Designing a minibinder against a bacterial phosphorylmutase

How can a small protein complement a surface where charged groups, hydrophobic side chains and exposed backbone lie close together? That is the problem posed by this site on a probable carboxyvinyl-carboxyphosphonate phosphorylmutase from bacteria. Much of the site consists of loops, and any polar group that gives up its water there needs a new partner.

Target sequence: MTFKNLHNQNDPLLICNVWDVASTKIAEKLGFQAIGTSSAAIATLLGYEDGENMSFSELRYLVKRIIANTKLPLTVDLESGYSRKPSEIIAHIKKLVDLGVVGINIEDSIVNKERTLLNTQKFAKTISTIKEKLKNDNIDIFLNVRTDIFLLGQSNPVDETIKRIQYFEKAGADGIFIPCIEKENDIKMITGSSKLPINVMCMPNLPNFDKLKQLGVKRISMGNFLFDYMSNCFEQTLEEVLNSQSFNTIF

The starting binder has 67 residues and is rich in arginine and phenylalanine: RRRFTRRDLNRLLRRFPPRDRFLARYSFRRNGGKFSRKALFRFLNFFKNEGRAKSFRLARRFFRRFR

The two are predicted to dock like this:
């Protein structure tokens, strides 16, 4: 079954976000159908601030290690493309495809001192330029277009997201990712507005997976929330070791 | 005018419900970790959009000293 076809199942596709080979092997052992990198988790792992502060080469290295150690389809969070030039973004995508990557996330915001939205029409043109070139080169990769309207606290976020989705769908996006959406009515309005698979991610008040299915969600991801949870558990365990002066608490 | 620092963020978040602290740190980090007035406004509006009325009011009150 192709990665694209995984988005058309009875149940939403649950993406396990990973940051290294160890997390990847756990996801495969547990029977996940697909994995995706978490750029925020990888940035933390490497000691970088969020927002393309690691190099594309560093990202590619981690992706290479992950894909060499699993049979699962891998989608890569390419953030804003690691370039503002479409030709360079396309070159980055091709390098990931050469490793066996089957999808990417690319987002309509950039970090330059702070995270800001890109102009809708200009970003849609970047998406269509990417999609056209990849089609011409006979490269089939799932283009999951992330919009940061909710993350960035924009006013009227449902309406503004729907407007952007219309441009991205016309530009050739294969799916739409909306981090930080969590209200049922917001999700229902968004899924009702597009034919594309809608991807939502872990949030404190996100409805359970059965409700997300009912709302028309086709993809569920985790962001970096599980990485942060694991890191907190590790911190708590280390505090217990220090307080008890023994390793009894881990056995 | 006094800049909003990471120390100020940590002080604000001590008043937040635990789940909202995690969400606030997430939002702040993903917004680039900057302390501009625009970033503060987007941070505030993020809680409004997420239906976090208590956290919205706490943040709004706290931010008045940085206007």
């Amino acid at each position: 079954m192709t990665f694209k076809n995984l988005h058309n199942q009875n149940d939403p596709l649950l993406i396990c976000n990973v940051w290294d080979v160890a997390s990847t092997k756990i996801a495969e052992k547990l029977g996940f159908q697909a994995i995706g990198t978490s750029s925020a988790a990888i940035a933390t792992l490497l000691g970088y601030e969020d927002g393309e502060n690691m190099s594309f080469s560093e990202l590619r290295y981690l992706v290479k290690r992950i894909i060499a150690n699993t049979k699962l389809p891998l989608t890569v969070d390419l953030e804003s493309g690691y370039s503002r030039k479409p030709s360079e973004i396309i070159a980055h995508i091709k390098k990931l495809v050469d490793l066996g990557v089957v999808g990417i996330n690319i987002e309509d915001s950039i970090v330059n001192k702070e995270r800001t939205l890109l102009n809708t029409q200009k970003f849609a043109k970047t998406i269509s330029t990417i999609k056209e070139k990849l089609k011409n080169d006979n490269i089939d990769i799932f283009l999951n277009v992330r919009t940061d309207i909710f993350l960035l606290g924009q006013s009227n976020p449902v309406d503004e997201t729907i407007k952007r989705i219309q441009y991205f769908e016309k530009a050739g996006a294969d799916g739409i990712f909306i981090p930080c959406i969590e209200k049922e009515n917001d999700i229902k309005m968004i899924t009702g507005s597009s034919k594309l698979p809608i991807n939502v991610m872990c949030m404190p008040n996100l409805p359970n997976f059965d409700k997300l299915k009912q709302l028309g969600v086709k993809r569920i991801s985790m962001g970096n929330f599980l990485f942060d949870y694991m890191s907190n558990c590790f911190e708590q365990t280390l505090e217990e070791v220090l307080n008890s002066q023994s390793f009894n608490t881990i056995f | 005018r006094r800049r909003f620092t990471r120390r100020d963020l940590n002080r604000l978040l001590r008043r937040f419900p635990p789940r909202d602290r995690f969400l606030a740190r997430y939002s702040f980090r993903r917004n680039g970790g900057k302390f501009s007035r625009k970033a503060l406004f987007r941070f505030l509006n993020f809680f409004k959009n997420e239906g976090r009325a208590k956290s919205f009011r706490l943040a709004r009150r706290f931010f008045r000293r940085f206007r």

All structures and outcomes here are computed rather than measured, with binding judged from the interfaces of predicted complexes. Each variant is made from the best design so far, called the baseline, and compared with it.

1. Lys34Ile is predicted to bind less well than the baseline. Lys34 sits in a binder loop and rests against target Lys113 and Glu114. With isoleucine, the binder cannot be placed reliably, so its new contacts are unknown. A branched hydrocarbon plausibly suits this charged loop less well than a flexible lysine, which stays.

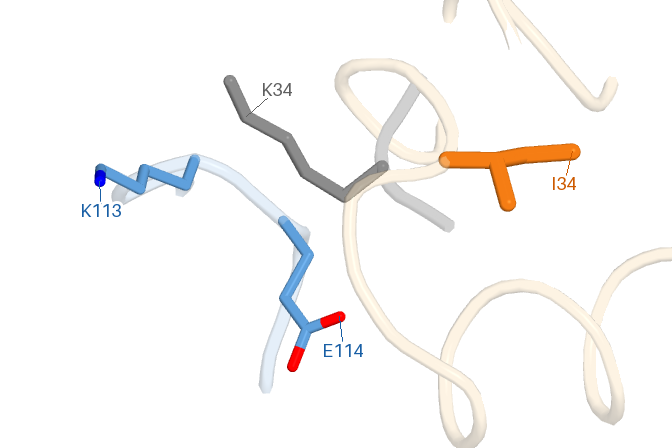
Lys34Ile is shown near target Lys113 and Glu114, with the old side chain gray, the new one orange and target residues blue. Dashes in these pictures mark polar contacts in a single prediction; only those that persist from model to model count as bonds in the text.

2. Asn49Tyr likely gives a looser binder, according to the prediction. Asn49, in binder helix 3, hydrogen-bonds to the backbone of target Gln154 and lies against target Pro157. The variant has no dependable modelled arrangement. Tyrosine can also form hydrogen bonds, but its hydroxyl probably reaches too far to replace the short amide. Asn49 stays.

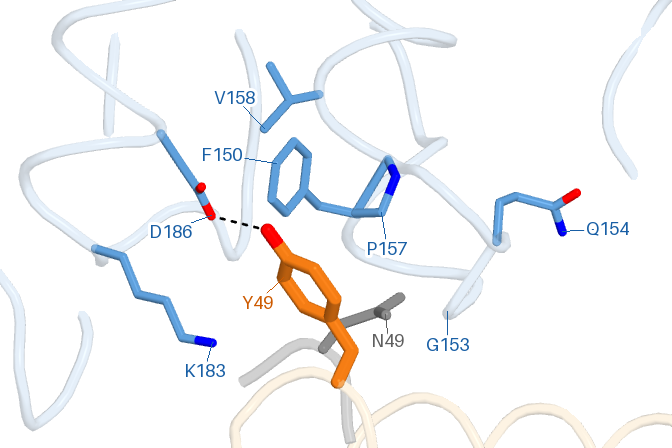
Asn49Tyr is shown with target Gly153, Gln154, Pro157 and Lys183.

3. Ser36Phe has a strongly unfavorable predicted effect on binding. Ser36, in the binder loop, hydrogen-bonds to target Glu114. Phenylalanine removes the hydroxyl and adds a large ring, and the binder's position becomes uncertain. Either the lost bond or the added bulk could be responsible, and the edit is dropped.

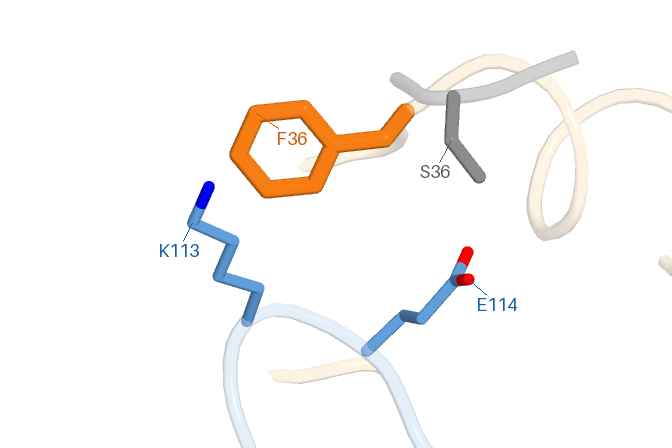
Ser36Phe is shown beside target Lys113 and Glu114.

4. Arg52Ser, built from the baseline, is the weaker predicted binder. Arg52, in the loop after binder helix 3, forms a salt bridge with target Glu182. Serine has neither the charge nor the reach to replace it, a likely explanation, although the variant yields no trustworthy complex. Arg52 is retained.

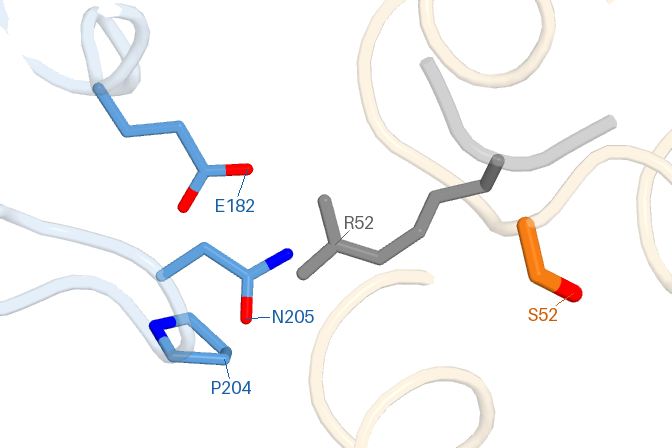
Arg52Ser is shown with the variant laid onto the earlier design's pose, near target Glu182, Pro204 and Asn205.

5. Glu50His is set against the baseline, and its predicted binding is superior. Glu50, in binder helix 3, holds a negative charge near the equally negative target Glu182. Histidine instead hydrogen-bonds to the backbone of target Cys180 and fits against both Cys180 and Glu182. Relieving the repulsion while adding these contacts apparently outweighs a lost hydrogen bond between binder Asn31 and the backbone of target Leu151. This variant becomes the baseline.

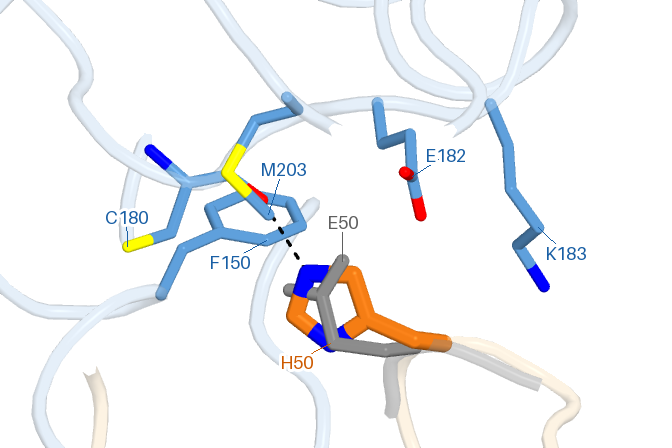
Glu50His is shown with target Phe150, Cys180, Glu182 and Met203.

6. Asn31Glu is expected to bind far more loosely than the baseline. Asn31, at the end of binder helix 2, now only grazes target Glu114, Arg115, Leu151 and Leu152. The variant cannot be positioned with confidence. A longer, acidic side chain may be repelled by target Glu114 or be costly to bury beside the leucines. Asn31 stays.

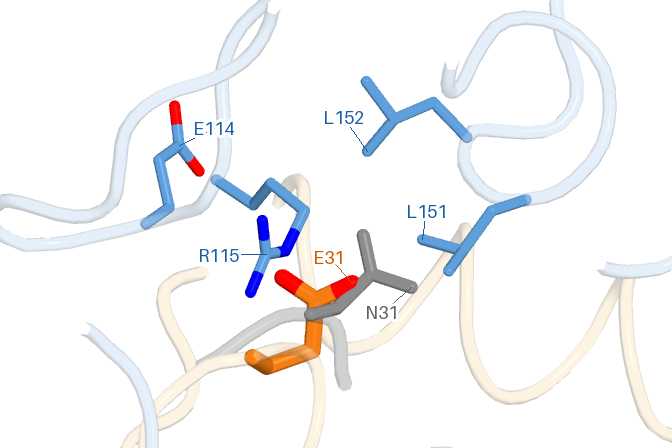
Asn31Glu is shown among target Glu114, Arg115, Leu151 and Leu152.

7. Asn31Glu+Lys34Tyr is computed to be highly unfavorable for binding. It replaces both the helix 2 asparagine and the loop lysine that leans on target Lys113, and no reliable complex emerges. Since Asn31Glu alone does comparable harm, we learn little about the tyrosine. Neither edit is kept.

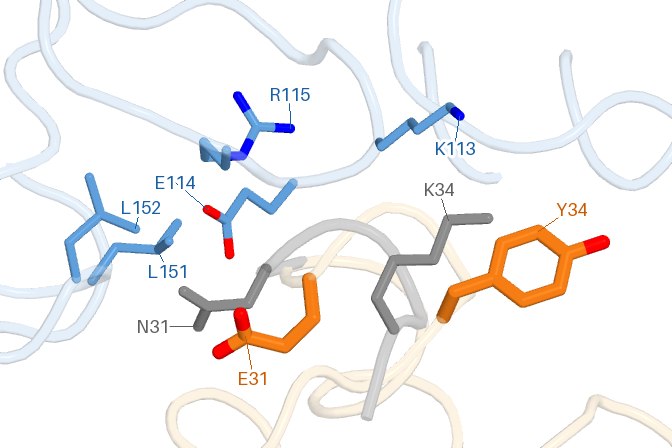
Asn31Glu+Lys34Tyr is shown with target Lys113, Glu114, Arg115, Leu151 and Leu152.

8. Lys38Glu is predicted to bind neither more strongly nor more weakly than the baseline. Lys38, in binder helix 3, only brushes target Glu114, and glutamate makes no lasting contact. Binder Asn31, Ser36 and Asn49 gain hydrogen bonds to target Arg115, Glu114 and Lys183 respectively, while binder Lys34 loses contact with target Lys113. These shifts bring no clear net benefit, and the baseline stands.

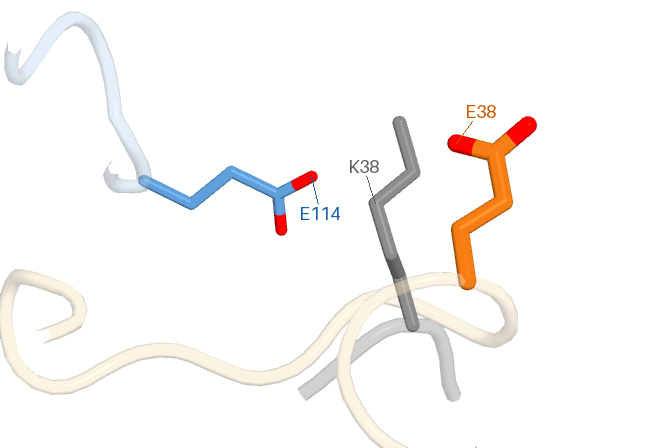
Lys38Glu is shown with target Glu114.

9. Lys38His is indistinguishable from the baseline in predicted binding. Histidine, like lysine, just skims target Glu114. With three different side chains faring alike, binder position 38 appears peripheral to the interface. Lysine remains.

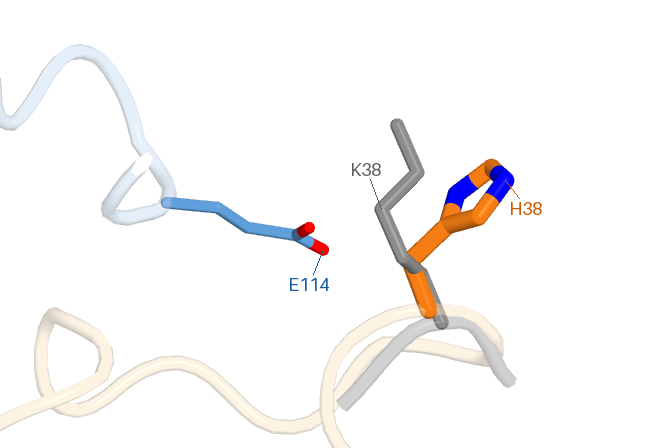
Lys38His is shown with target Glu114.

10. Arg42Phe+Arg52Leu gives a much looser binder in the prediction. Arg42, in binder helix 3, hydrogen-bonds to the backbone of target Arg115 and lies along target Leu152, while binder Arg52 pairs with target Glu182. Neither hydrophobic replacement can supply those polar interactions, and the binding geometry becomes uncertain. The two effects cannot be separated, and both arginines stay.

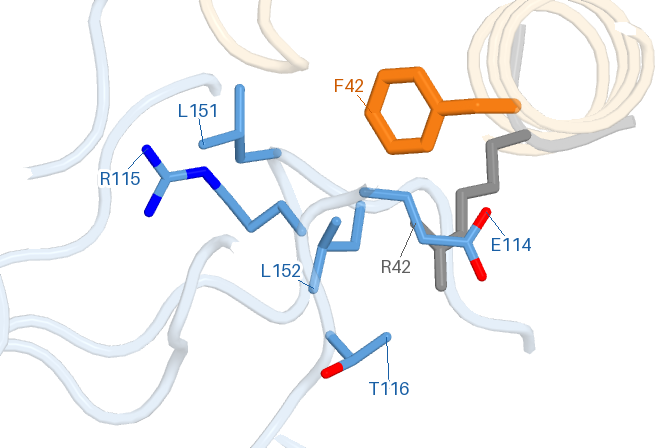
Arg42Phe is shown near target Glu114, Arg115 and Leu152.

11. Phe22Met+Ser27Phe has a strongly favorable predicted effect on binding. Both positions lie in binder helix 2. Phe22 rests against target Phe225 and Asp228, whereas Met22 has no consistent partner in this model. Ser27 has none either, but Phe27 lightly meets target Leu151 and Leu152. Binder Asn45 also gains a hydrogen bond to target Ser155, and binder Phe46 gains contact with target Phe150 and Gly153. The direct contacts hardly explain so large a gain, which may come from better seating of helix 3. Neither edit can be credited alone, and both enter the baseline.

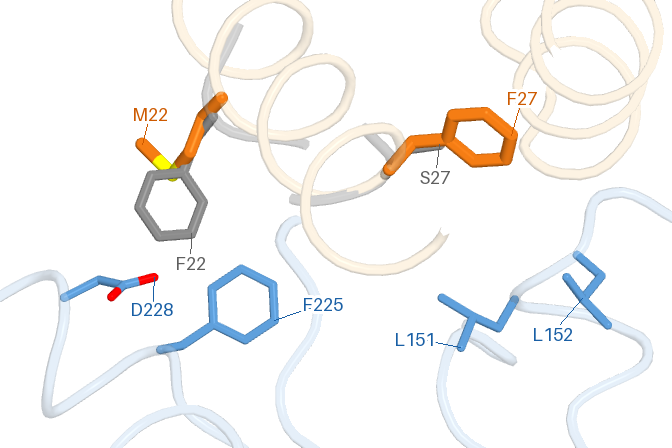
Phe22Met+Ser27Phe is shown with target Leu151, Leu152, Phe225 and Asp228.

12. Arg52Ser, built from this new baseline, is by far the weaker predicted binder. The salt bridge to target Glu182 disappears, and serine finds no stable partner. Binder Arg19 and Asn45 lose hydrogen bonds to target Pro204 and Ser155, and binder Phe46 parts from target Phe150. Binder His50 gains a hydrogen bond to target Glu182 and contact with target Met203, apparently too little to compensate. The salt bridge may help hold the wider interface in register, and Arg52 stays.

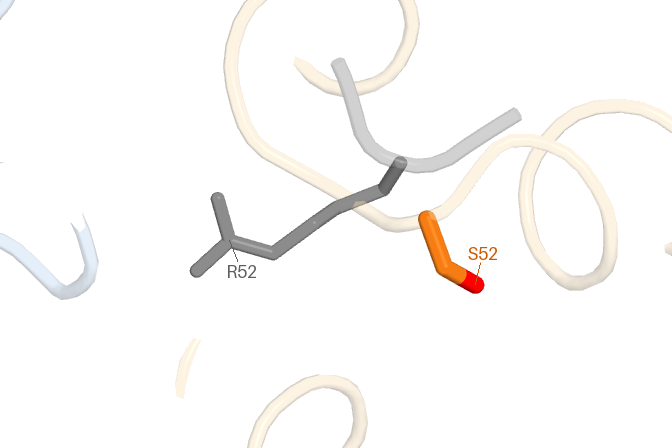
Arg52Ser is shown with the old binder laid onto the new pose and no target residue close enough to draw.

13. Ala39Lys, set against the baseline, shows superior predicted binding. Ala39, in binder helix 3, has no regular contact with the target, whereas lysine just reaches target Glu114. Binder Arg30 and Asn31 settle against target Ala40 and Leu152, and binder Gly33 forms a backbone-to-backbone hydrogen bond with target Lys113. Hydrogen bonds from binder Ser36 to target Glu114 and from binder Arg42 to target Arg115 are lost. Charge attraction may encourage this rearrangement, though the direct contact is slight. Lys39 joins the baseline.

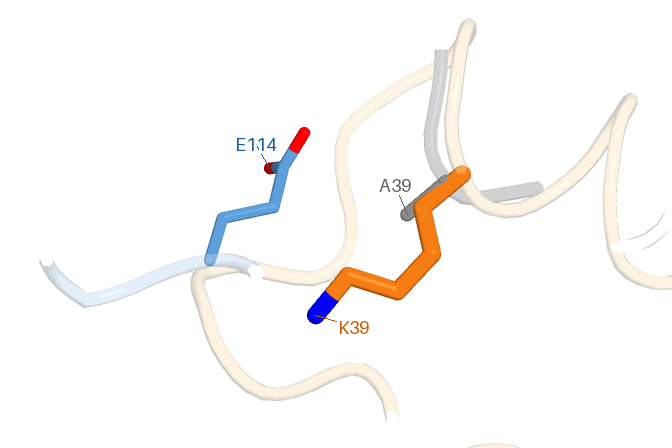
Ala39Lys is shown with target Glu114.

14. Phe27Leu+Arg42Tyr is expected to bind more loosely than the baseline. Binder Phe27 grazes target Leu151, Leu152 and Gly153, but leucine reaches only Leu151. Binder Arg42 now lies against target Leu152 and hydrogen-bonds to its backbone, whereas tyrosine makes only glancing contacts there. Binder Asn31 also shifts its contacts from the two target leucines toward Glu114. A poorer hold on the leucine-bearing loop may explain the result, with either edit contributing. Both are dropped.

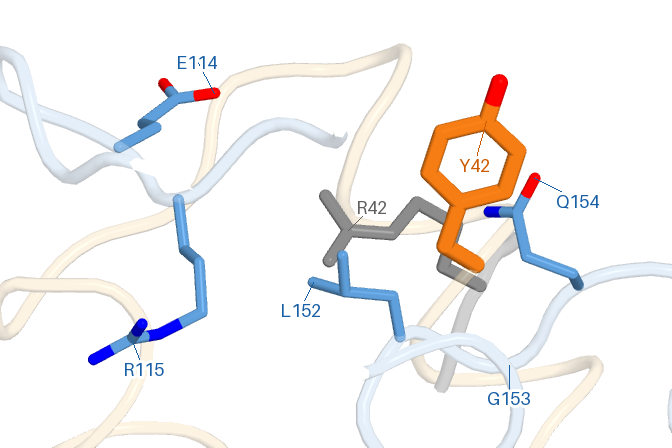
Arg42Tyr is shown near target Arg115, Leu152, Gly153 and Gln154.

15. Phe27Pro is modelled as highly unfavorable for binding. It removes the ring that skirts target Leu151, Leu152 and Gly153, and the binder no longer has a well-defined placement. Proline lacks the backbone hydrogen needed within a helix, so distortion of binder helix 2 is a reasonable inference. Phe27 stays.

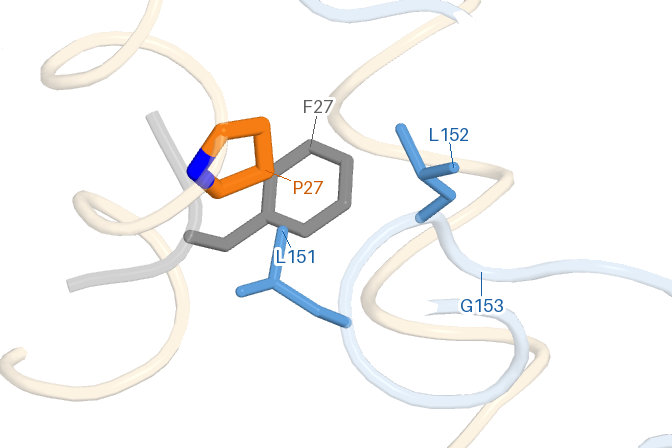
Phe27Pro is shown with the variant laid onto the earlier design's pose, near target Leu151, Leu152 and Gly153.

16. Phe46Ser makes a much weaker predicted binder than the baseline. Phe46, in binder helix 3, nestles against target Phe150, Leu151, Gly153 and Cys180, while serine only brushes the first three. Binder Tyr26 and Phe27 gain contact with target Leu151, and Phe27 with target Cys180, but binder Asn45 loses its bond to target Ser155. The neighboring rings apparently cannot replace the hydrophobic surface of Phe46, which is retained.

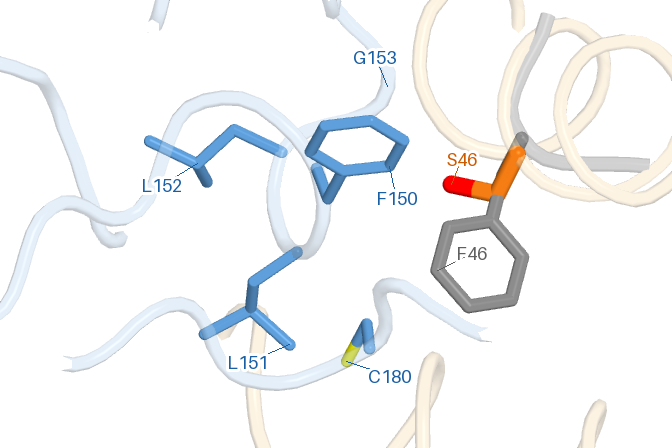
Phe46Ser is shown with target Phe150, Leu151, Gly153 and Cys180.

17. Arg42Gln+Arg52Ser is inferior to the baseline in predicted binding. Gln42 loses arginine's hydrogen bond to target Leu152 and only skims that loop. Ser52 gives up the salt bridge to target Glu182 and contact with target Asn205. Binder Tyr26 and His50 gain contacts, while binder Arg19 and Phe46 lose some. Arg52Ser is unfavorable alone, so the glutamine's own effect is unresolved. Neither edit is kept.

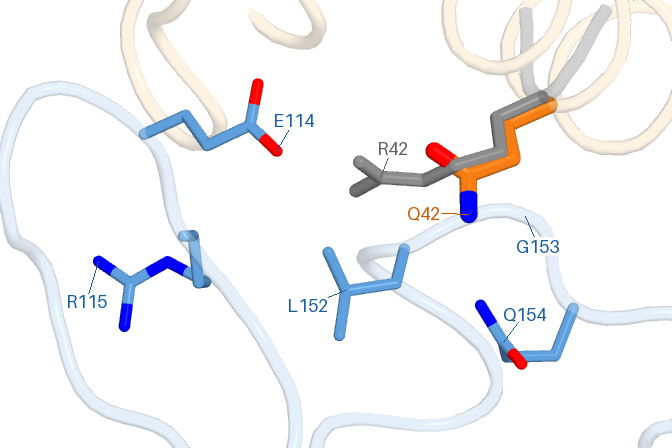
Arg42Gln is shown near target Arg115, Leu152, Gly153 and Gln154.

18. Arg29Glu is computed to give a far looser binder. Arg29, in binder helix 2, forms a salt bridge with target Asp228 and hydrogen-bonds to target Thr44 and the backbone of target Ala40. Glutamate loses these interactions and brings a negative charge near Asp228. Turning attraction into repulsion probably outweighs the contacts that binder His50 gains with target Cys180 and Met203. Arg29 stays.

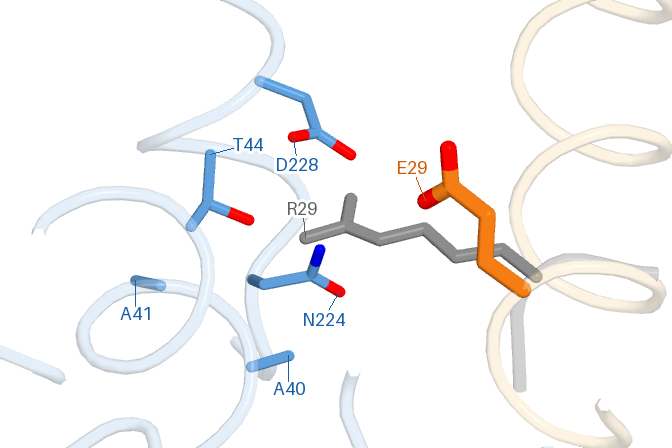
Arg29Glu is shown with target Ala40, Thr44 and Asp228.

The best design is variant 13, which carries Phe22Met+Ser27Phe+Ala39Lys+Glu50His. It is predicted to bind far better than the starting design, and its interface is modelled with confidence.

Final sequence: RRRFTRRDLNRLLRRFPPRDRMLARYFFRRNGGKFSRKKLFRFLNFFKNHGRAKSFRLARRFFRRFR

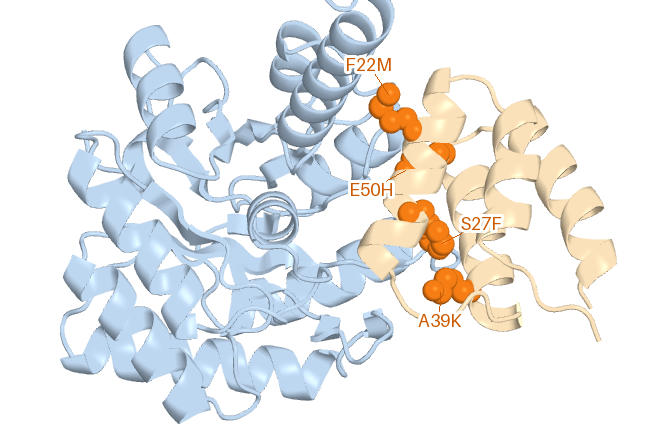
The whole final complex is shown with the target pale blue, the binder pale orange and the side chains that differ from the start as orange spheres.

What does this target want from a binder? The predictions favor a hydrophobic center with polar anchors around it. Binder position 46 calls for a large nonpolar side chain against target Phe150, Leu151 and Cys180. In the final model, binder Met22, Leu23 and Tyr26 extend this cover across target Met201, Met203, Pro204 and Phe225, though none is tested alone. Met22 and Phe27 are favored as a pair.

Around that center, the predictions favor arginine at binder positions 29 and 52, facing target Asp228 and Glu182, along with lysine at 39 near target Glu114 and histidine at 50 beside target Cys180. Exposed target backbone is met by binder Asn31, Asn45 and Asn49, and by Arg19, Gly33 and Arg42, the last tested only in paired edits. Binder position 38 tolerates both replacements tried.

The predictions disfavor glutamate at binder positions 29, 31 and 50, serine at 46 or 52, and proline within helix 2. They also argue against isoleucine at 34 and aromatic rings at 36 and 49, where flexible or compact polar side chains appear to suit the target's loops better.